# Mutational analysis of a minibinder against an Xcc1710-like domain

The target is an Xcc1710-like domain-containing protein from Burkholderiaceae.

Target sequence: MKLHQESLQANNAVTAYGPDYVDINKERFTHSVVVQPTGPVQAWPVNSFTALQPEHFAALLDGTPEVVIFGSGQRLRFPHPRLTSALTSVRIGVETMDFQAACRTYNILMAEGRKVTAVLLIENETSA

Starting binder sequence: MSEEEKKKLREEVEEIRKAMKKLYYAMLGIVLANPGEGPELKERLKKIFENIFWDLDDMEEILQ

The predicted pose of the binder on its target:
């Protein structure tokens, strides 16, 4: 008779990033993602800043984060408060950063053991 | 306004944006290193920076 201990819990870490991709634990993603310290990397169904809707941020409640890092893409751009209100109304902070700062900050907070969610916008807009 | 004048103003707006981004990240680094400290001050500063960057975005759009 044996009682098994469980599989080791592996933290998701950003291992590389570039203008149009992010590698999480050496797996490359070329679309927007939601990253939490544990669990699978999730696709985030938005590929441009101007297409953001309140439901895109409201979906992040399911992870029960203490803080959300929003990587707004190559350029630091703040979402309108209406977009993030589902998070802020339950006192989950949303910290906006450009893409590279978001990746680096996520790794720092994750390594500190904080309950952080990174939502990273990857877009290929050529206009604007 | 001429296209040359618009271009000149866009360049000035971009320099301001760079300076404000530097200041914003300096503030954010301090806030994140000290969780739970000064939440009222943090929220006031965050609102100020949001407004700054929204105004810069608006100016960039007008100067297209």
């Amino acid at each position: 008779m044996k009682l098994h201990q469980e599989s080791l819990q592996a933290n998701n870490a950003v291992t590389a990033y570039g203008p149009d991709y992010v590698d999480i634990n050496k797996e490359r993603f070329t679309h927007s993602v939601v990253v939490q310290p544990t669990g699978p990397v999730q696709a985030w169904p938005v590929n441009s800043f101007t297409a953001l809707q309140p439901e895109h941020f409201a979906a992040l409640l399911d992870g029960t984060p203490e803080v959300v890092i929003f990587g707004s893409g190559q350029r630091l751009r703040f979402p309108h408060p209406r977009l993030t209100s589902a998070l802020t109304s339950v006192r989950i902070g949303v910290e906006t950063m450009d893409f590279q700062a978001a990746c680096r900050t996520y790794n720092i907070l994750m390594a500190e053991g904080r309950k952080v969610t990174a939502v990273l916008l990857i877009e290929n807009e050529t206009s604007a | 306004m001429s296209e040359e004048e618009k271009k000149k103003l866009r360049e000035e707006v971009e320099e301001i944006r760079k300076a404000m981004k530097k200041l914003y990240y300096a503030m954010l680094g301090i806030v994140l290193a000290n969780p739970g400290e000064g939440p009222e001050l943090k929220e006031r500063l965050k609102k100020i920076f949001e407004n700054i960057f929204w105004d810069l975005d608006d100016m960039e759009e007008i100067l297209q």

All structures and outcomes are computed rather than measured, with each effect derived by comparing predicted interfaces.

## 1. Positions 24 and 25

With glutamine in place of the binder's Tyr24 and glutamate in place of Tyr25, predicted binding is far worse than for the starting design, the initial baseline. Originally, Tyr24 rests against target Leu76 and Phe78 and hydrogen-bonds to the Thr96 backbone. Tyr25 covers target Met97 and Ala101 and hydrogen-bonds to the backbone and side chain of Asp98. The variant cannot be placed reliably, plausibly because these rings anchor the first helix.

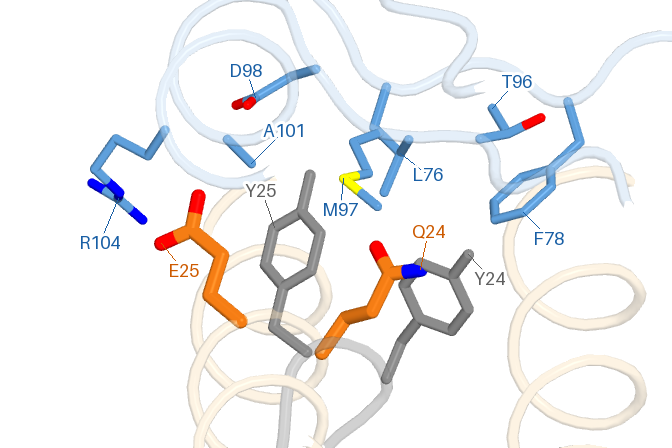
Glutamine and glutamate in place of Tyr24 and Tyr25, with old side chains gray, new ones orange and target residues, including Phe78 and Asp98, blue. These views use one predicted model apiece and draw its polar contacts as dashes; the text counts only contacts that most of the models share.

## 2. Positions 25 and 50

The variant with asparagine in place of Tyr25 and leucine in place of Glu50 has a lower estimated affinity than the baseline. Leucine preserves the contact with target Phe78, although binder Trp54 stops resting on that ring. Asparagine makes no lasting contact, suggesting that it is too small to substitute for tyrosine.

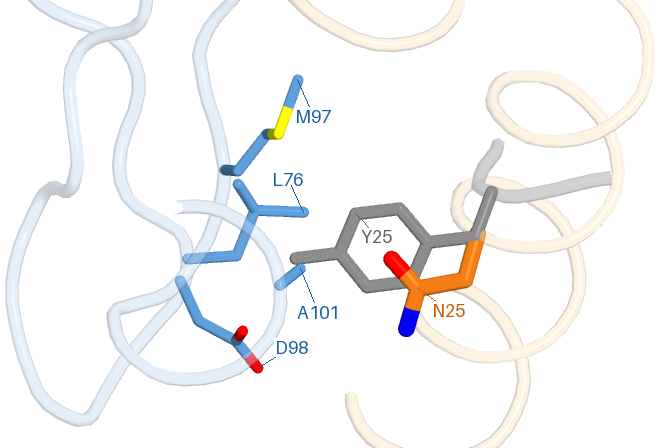
Asparagine in place of Tyr25, with target Met97, Asp98 and Ala101.

## 3. Positions 24, 42, 57 and 60

Given leucine in place of Tyr24, tyrosine in place of Lys42, glutamine in place of Asp57 and aspartate in place of Glu60, affinity is expected to decrease sharply. No dependable binding mode emerges. Binder Lys42 and Asp57 have no persistent contacts to lose, while Glu60 pairs with target Arg75. Leucine's lack of a ring and hydroxyl is one possible cause.

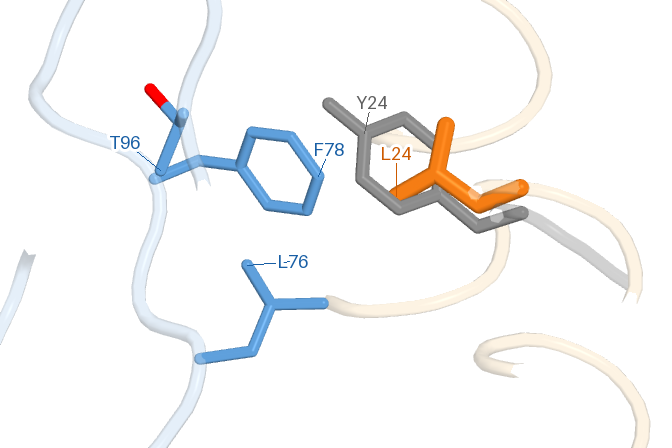
Leucine in place of Tyr24, with target Leu76, Phe78 and Thr96.

## 4. Positions 14 and 60

If the binder takes valine in place of Glu14 and lysine in place of Glu60, predicted binding goes up. The glutamates' salt bridges to target Arg75 disappear, and binder Arg17 no longer lies against that arginine. These losses do not explain the gain, but suggest that the bridges are dispensable. This variant becomes the baseline.

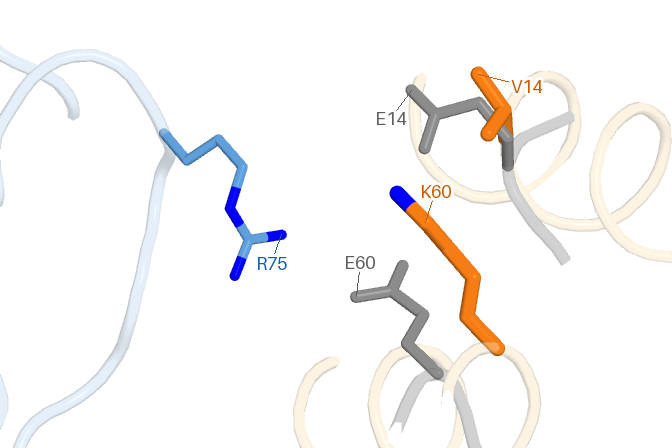
Valine and lysine in place of Glu14 and Glu60, with target Arg75.

## 5. Positions 12, 19, 21 and 31

With alanine in place of Glu12, glutamate in place of both Ala19 and Lys21, and proline in place of Val31, modelled binding is far worse. Of the replaced residues, only Lys21 steadily engages the target; glutamate keeps its contact with Leu76 but forfeits its salt bridge to Asp98. Binder Leu32 and Pro35 also release target Arg114, perhaps because proline distorts the helix end, and binder Trp54 shifts its packing from target Phe78 to His80.

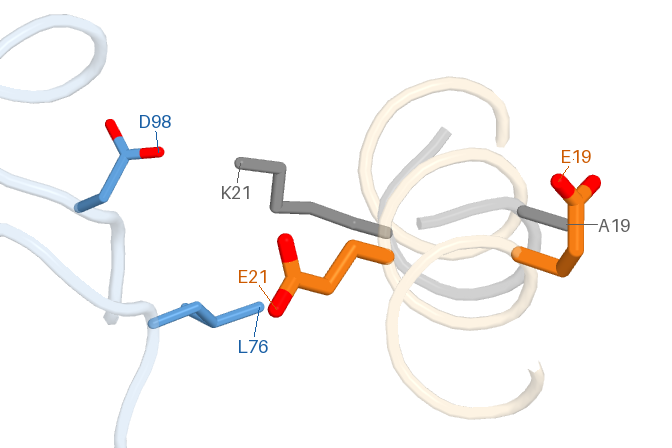
Glutamates in place of Ala19 and Lys21, with target Leu76 and Asp98.

## 6. Positions 21 and 57

The variant with glutamate in place of both Lys21 and Asp57 has a much lower estimated affinity. Binder Asp57 now pairs with target Arg75 in the baseline, and glutamate retains that bridge. The likelier cause is position 21, where attraction to target Asp98 gives way to neighbouring negative charges. Binder Lys60 also approaches the similarly charged target Arg75.

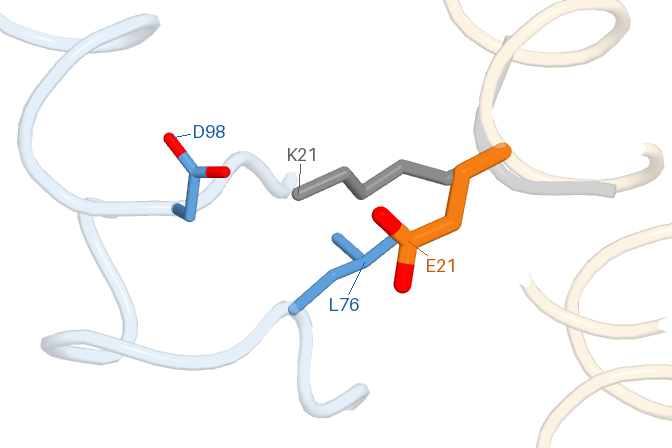
Glutamate in place of Lys21, with target Leu76 and Asp98.

## 7. Positions 25 and 50

Given tryptophan in place of Tyr25 and histidine in place of Glu50, affinity is expected to fall steeply. The complex is too uncertain to assign contacts. Tryptophan may fit poorly where tyrosine meets target Met97 and Asp98, although histidine could also disturb the contact with target Phe78.

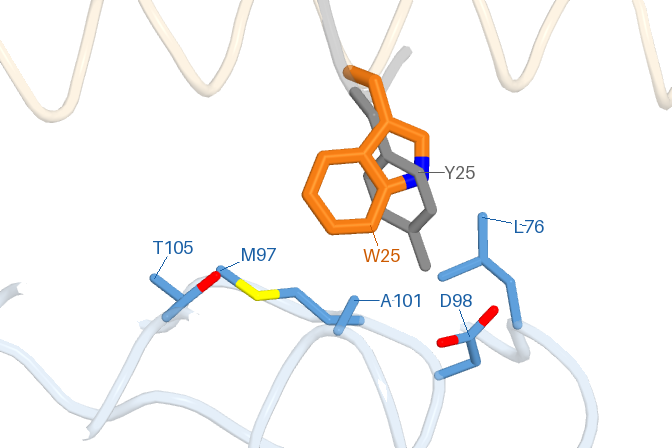
Tryptophan in place of Tyr25, with target Met97, Asp98 and Thr105.

## 8. Positions 25 and 35

If the binder carries valine in place of Tyr25 and threonine in place of Pro35, predicted binding drops greatly. No trustworthy arrangement results. Valine lacks the reach and hydroxyl of tyrosine, while the loop mutation removes a proline that leans on target Arg114; either could contribute.

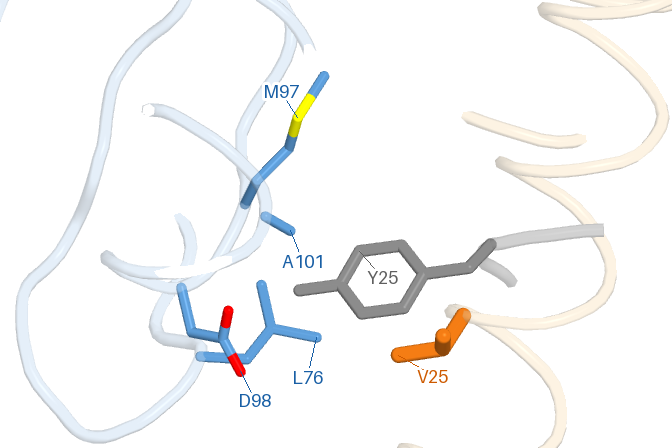
Valine in place of Tyr25, with target Met97, Asp98 and Ala101.

## 9. Positions 35, 50, 53 and 54

With aspartate in place of Pro35, tyrosine in place of Glu50, valine in place of Phe53 and isoleucine in place of Trp54, computed binding is far worse. In the baseline, binder Glu50, Phe53 and Trp54 gather around target Phe78 from the second helix. The variant's placement is unresolved, possibly because smaller branched residues dismantle this aromatic cluster.

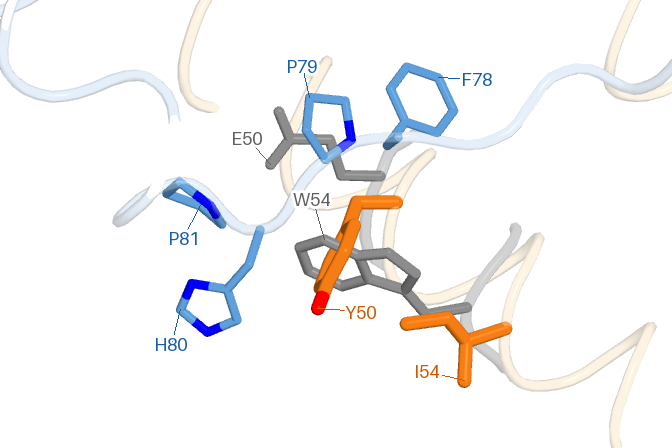
Tyrosine and isoleucine in place of Glu50 and Trp54, with target Phe78 through Pro81.

## 10. Positions 35 and 53

The variant with aspartate in place of Pro35 and tyrosine in place of Phe53 has an estimated affinity far below the baseline's. Its orientation is uncertain. Binder Phe53 lies against target Leu76 and Phe78, a nonpolar patch where a hydroxyl could be costly to bury, but the loop mutation may share responsibility.

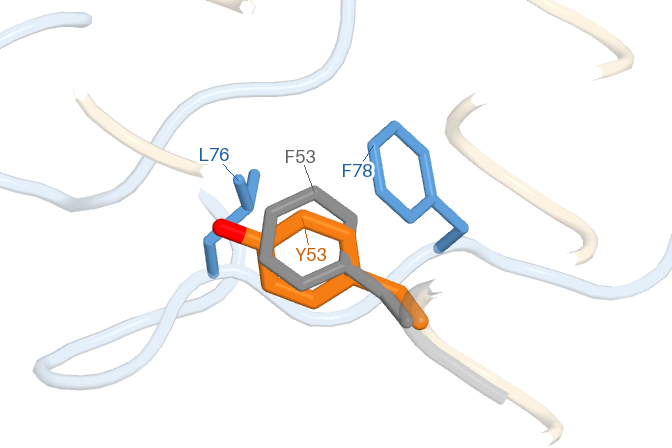
Tyrosine in place of Phe53, with target Leu76 and Phe78.

## 11. Positions 25, 28, 50 and 53

Given phenylalanine in place of Tyr25, serine in place of Leu28, tryptophan in place of Glu50 and valine in place of Phe53, predicted affinity decreases sharply. No reliable complex is obtained. The mutations remove the tyrosine hydroxyl, shrink the side chain facing target Glu95 and Met97, and reshape the surface facing target Phe78, so their effects cannot be separated.

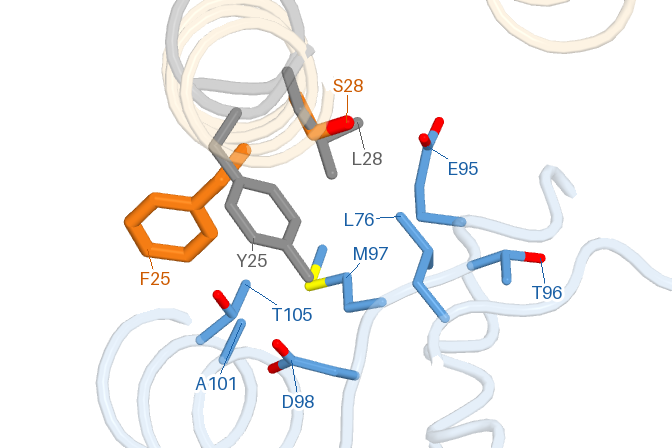
Phenylalanine and serine in place of Tyr25 and Leu28, with target Glu95, Met97 and Asp98.

## 12. Positions 17 and 54

If the binder takes alanine in place of Arg17 and methionine in place of Trp54, modelled binding goes down steeply. Arginine hydrogen-bonds to the target's Leu76 backbone, while tryptophan bonds to the Phe78 backbone and lies against Phe78 and Pro81. Neither replacement holds a contact, probably because neither side chain can donate a hydrogen bond or cover as much surface. Binder Pro35 also leaves target Arg114.

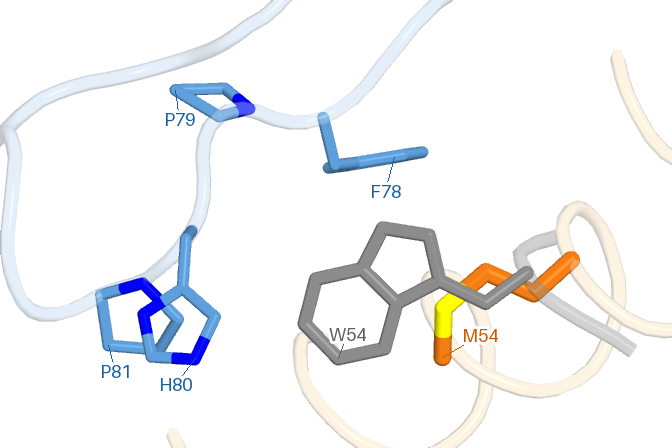
Methionine in place of Trp54, with target Phe78 through Pro81.

## 13. Positions 25 and 57

With histidine in place of Tyr25 and tyrosine in place of Asp57, predicted binding is much worse. The binder has no well-defined position. Histidine may be too short to reproduce tyrosine's bonds to target Asp98, and position 57 loses the charge that pairs with target Arg75.

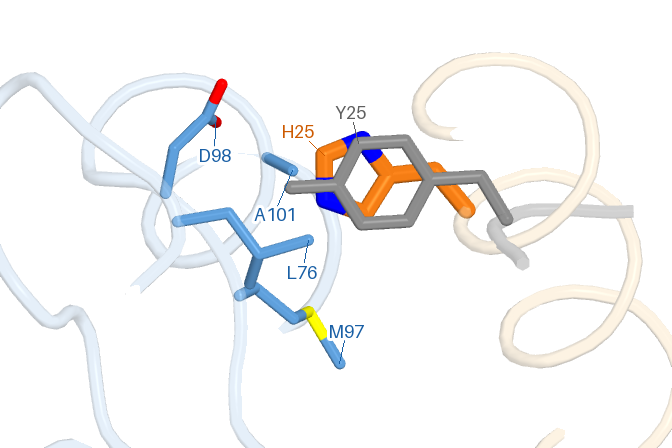
Histidine in place of Tyr25, with target Met97, Asp98 and Ala101.

## 14. Positions 19, 25, 26 and 47

The variant with proline in place of Ala19, glutamate in place of Tyr25, leucine in place of Ala26 and serine in place of Lys47 has a lower estimated affinity. Among these positions, only 25 engages the target, exchanging packing and hydrogen bonds for a presumably repulsive approach to Asp98. Binder Lys46 also loses a salt bridge to target Glu95.

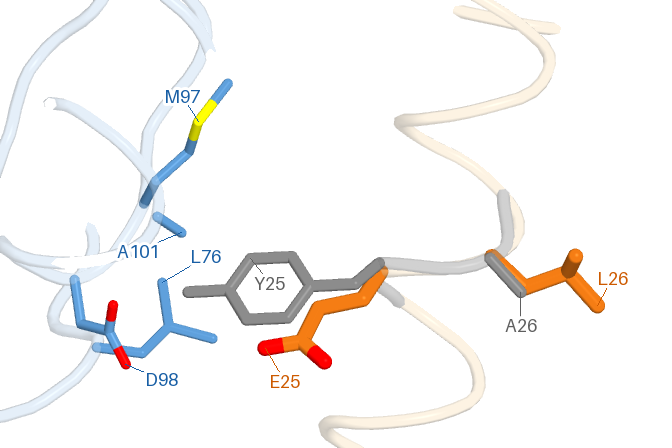
Glutamate and leucine in place of Tyr25 and Ala26, with target Met97 and Asp98.

## 15. Positions 24 and 53

Given tryptophan in place of Tyr24 and asparagine in place of Phe53, affinity is expected to decrease greatly. Both original rings meet target Leu76 and Phe78. The variant's contacts cannot be established, but enlarging one ring and exchanging the other for a small amide plausibly spoils their shared fit.

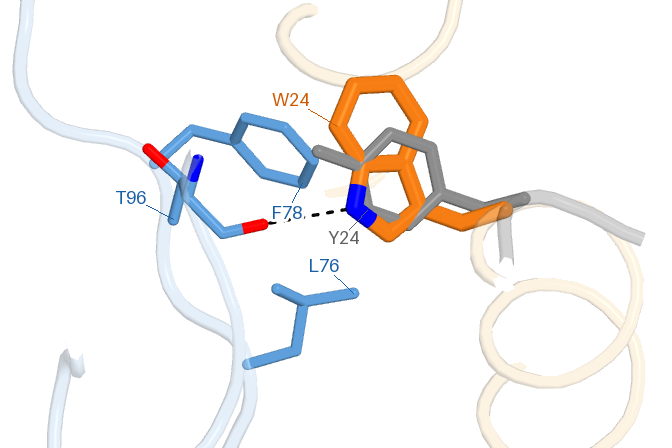
Tryptophan in place of Tyr24, with target Leu76, Phe78 and Thr96.

## 16. Positions 14, 23, 28 and 58

If the binder carries glutamate in place of Val14, proline in place of Leu23, isoleucine in place of Leu28 and glutamate in place of Asp58, predicted binding goes up. Binder Glu14 recovers its salt bridge to target Arg75, which binder Arg17 again touches and Lys60 approaches. Isoleucine keeps contact with target Glu95 but not Met97, while positions 23 and 58 remain unengaged.

Binder Leu32 gains target Leu109 as binder Pro35 loosens from target Arg114. Proline, usually disruptive within a helix, may adjust its geometry here, but no mutation can be credited alone. All four enter the baseline.

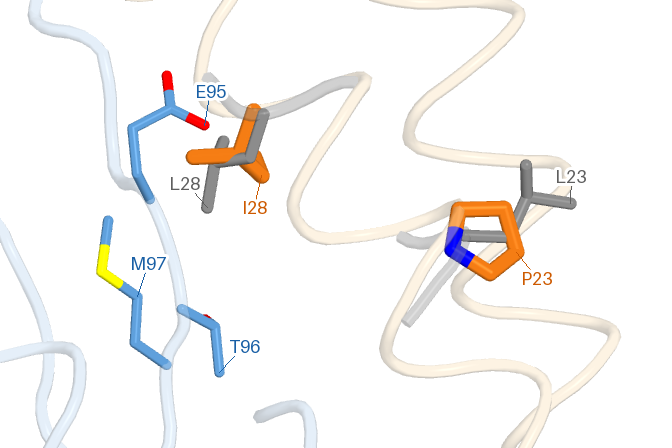
Proline and isoleucine in place of Leu23 and Leu28, with target Glu95, Thr96 and Met97.

## 17. Positions 14, 24, 35 and 46

With tyrosine in place of both Glu14 and Lys46, leucine in place of Tyr24 and aspartate in place of Pro35, computed binding is far worse. Binder Tyr46 rests against target Phe78 and Glu95 and hydrogen-bonds to Val94 and Thr96. Binder Asp35 and Lys42 pair with target Arg114 and Glu95, and binder Ile28 and Leu32 reach target Met97 and Val67, respectively.

The losses apparently outweigh these additions. Leucine at position 24 retains target Phe78 but gives up Leu76 and the Thr96 backbone bond. Positions 14 and 46 lose their salt bridges, and binder Arg17 stops resting on target Arg75.

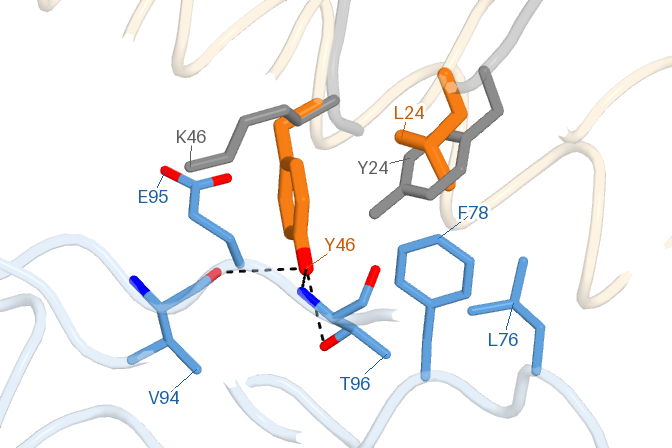
Leucine and tyrosine in place of Tyr24 and Lys46, with target Phe78, Glu95 and Thr96.

## 18. Positions 17 and 21

The variant with aspartate in place of Arg17 and leucine in place of Lys21 has a much lower estimated affinity. No credible binding mode is found. A likely reason is that these side chains can supply neither arginine's hydrogen bond to the target's Leu76 backbone nor lysine's salt bridge to Asp98.

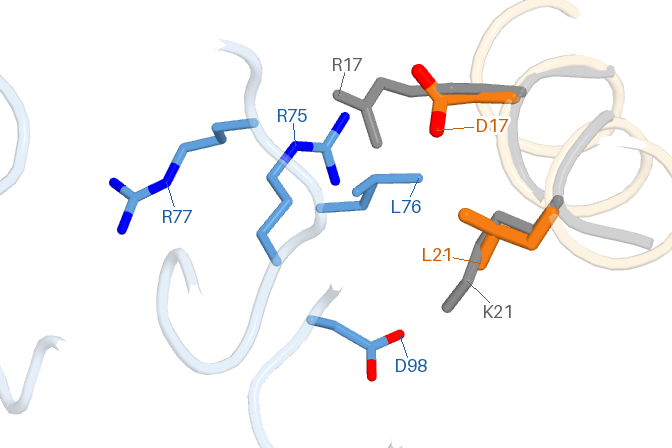
Aspartate and leucine in place of Arg17 and Lys21, overlaid on the baseline's pose, with target Arg75, Leu76 and Asp98.

## 19. Positions 12 and 47

Given lysine in place of Glu12 and serine in place of Lys47, affinity is expected to increase. Neither position touches the target consistently before or after, so contacts do not account for the gain. Both mutations are kept.

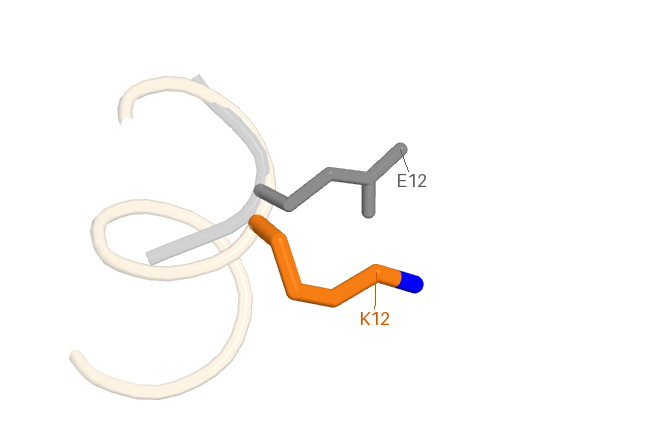
Lysine in place of Glu12, with no target residue close enough to show.

## The resulting design

Variant 19 is the best design overall, with far better predicted binding than the start and a confidently modelled interface. It differs from the starting binder by Lys12, Pro23, Ile28, Ser47, Glu58 and Lys60.

Final binder sequence: MSEEEKKKLREKVEEIRKAMKKPYYAMIGIVLANPGEGPELKERLKSIFENIFWDLDEMKEILQ

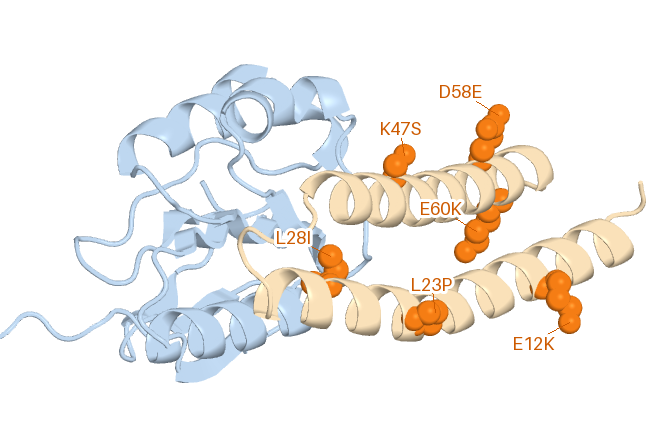
The final complex, with the target pale blue, the binder pale orange and side chains that differ from the start as orange spheres.

## What the target wants from a binder

The predictions favor an aromatic core supported by hydrogen bonds to the target's backbone, although every preference is inferred from combined mutations. Binder Tyr24, Phe53 and Trp54 cover the target patch formed by Leu76, Phe78 and Pro81, while binder Tyr25 covers target Met97 and Ala101. Positions 24, 25 and 54 appear to need both a ring and a suitably placed hydrogen-bond donor, and position 53 a nonpolar ring.

Around this core, the favored design sets binder Lys21 against target Asp98, Lys46 against target Glu95 and Asp57 against target Arg75, with Arg17 bonding to the target's Leu76 backbone. Binder position 28 accommodates leucine or isoleucine, and binder Leu32 meets target Ile69 and Leu109. Acids at binder positions 14 and 60 appear optional.

The predictions argue against resizing the core rings, placing negative charge at binder position 21 or 25 beside target Asp98, and trading core interactions for additional contacts elsewhere.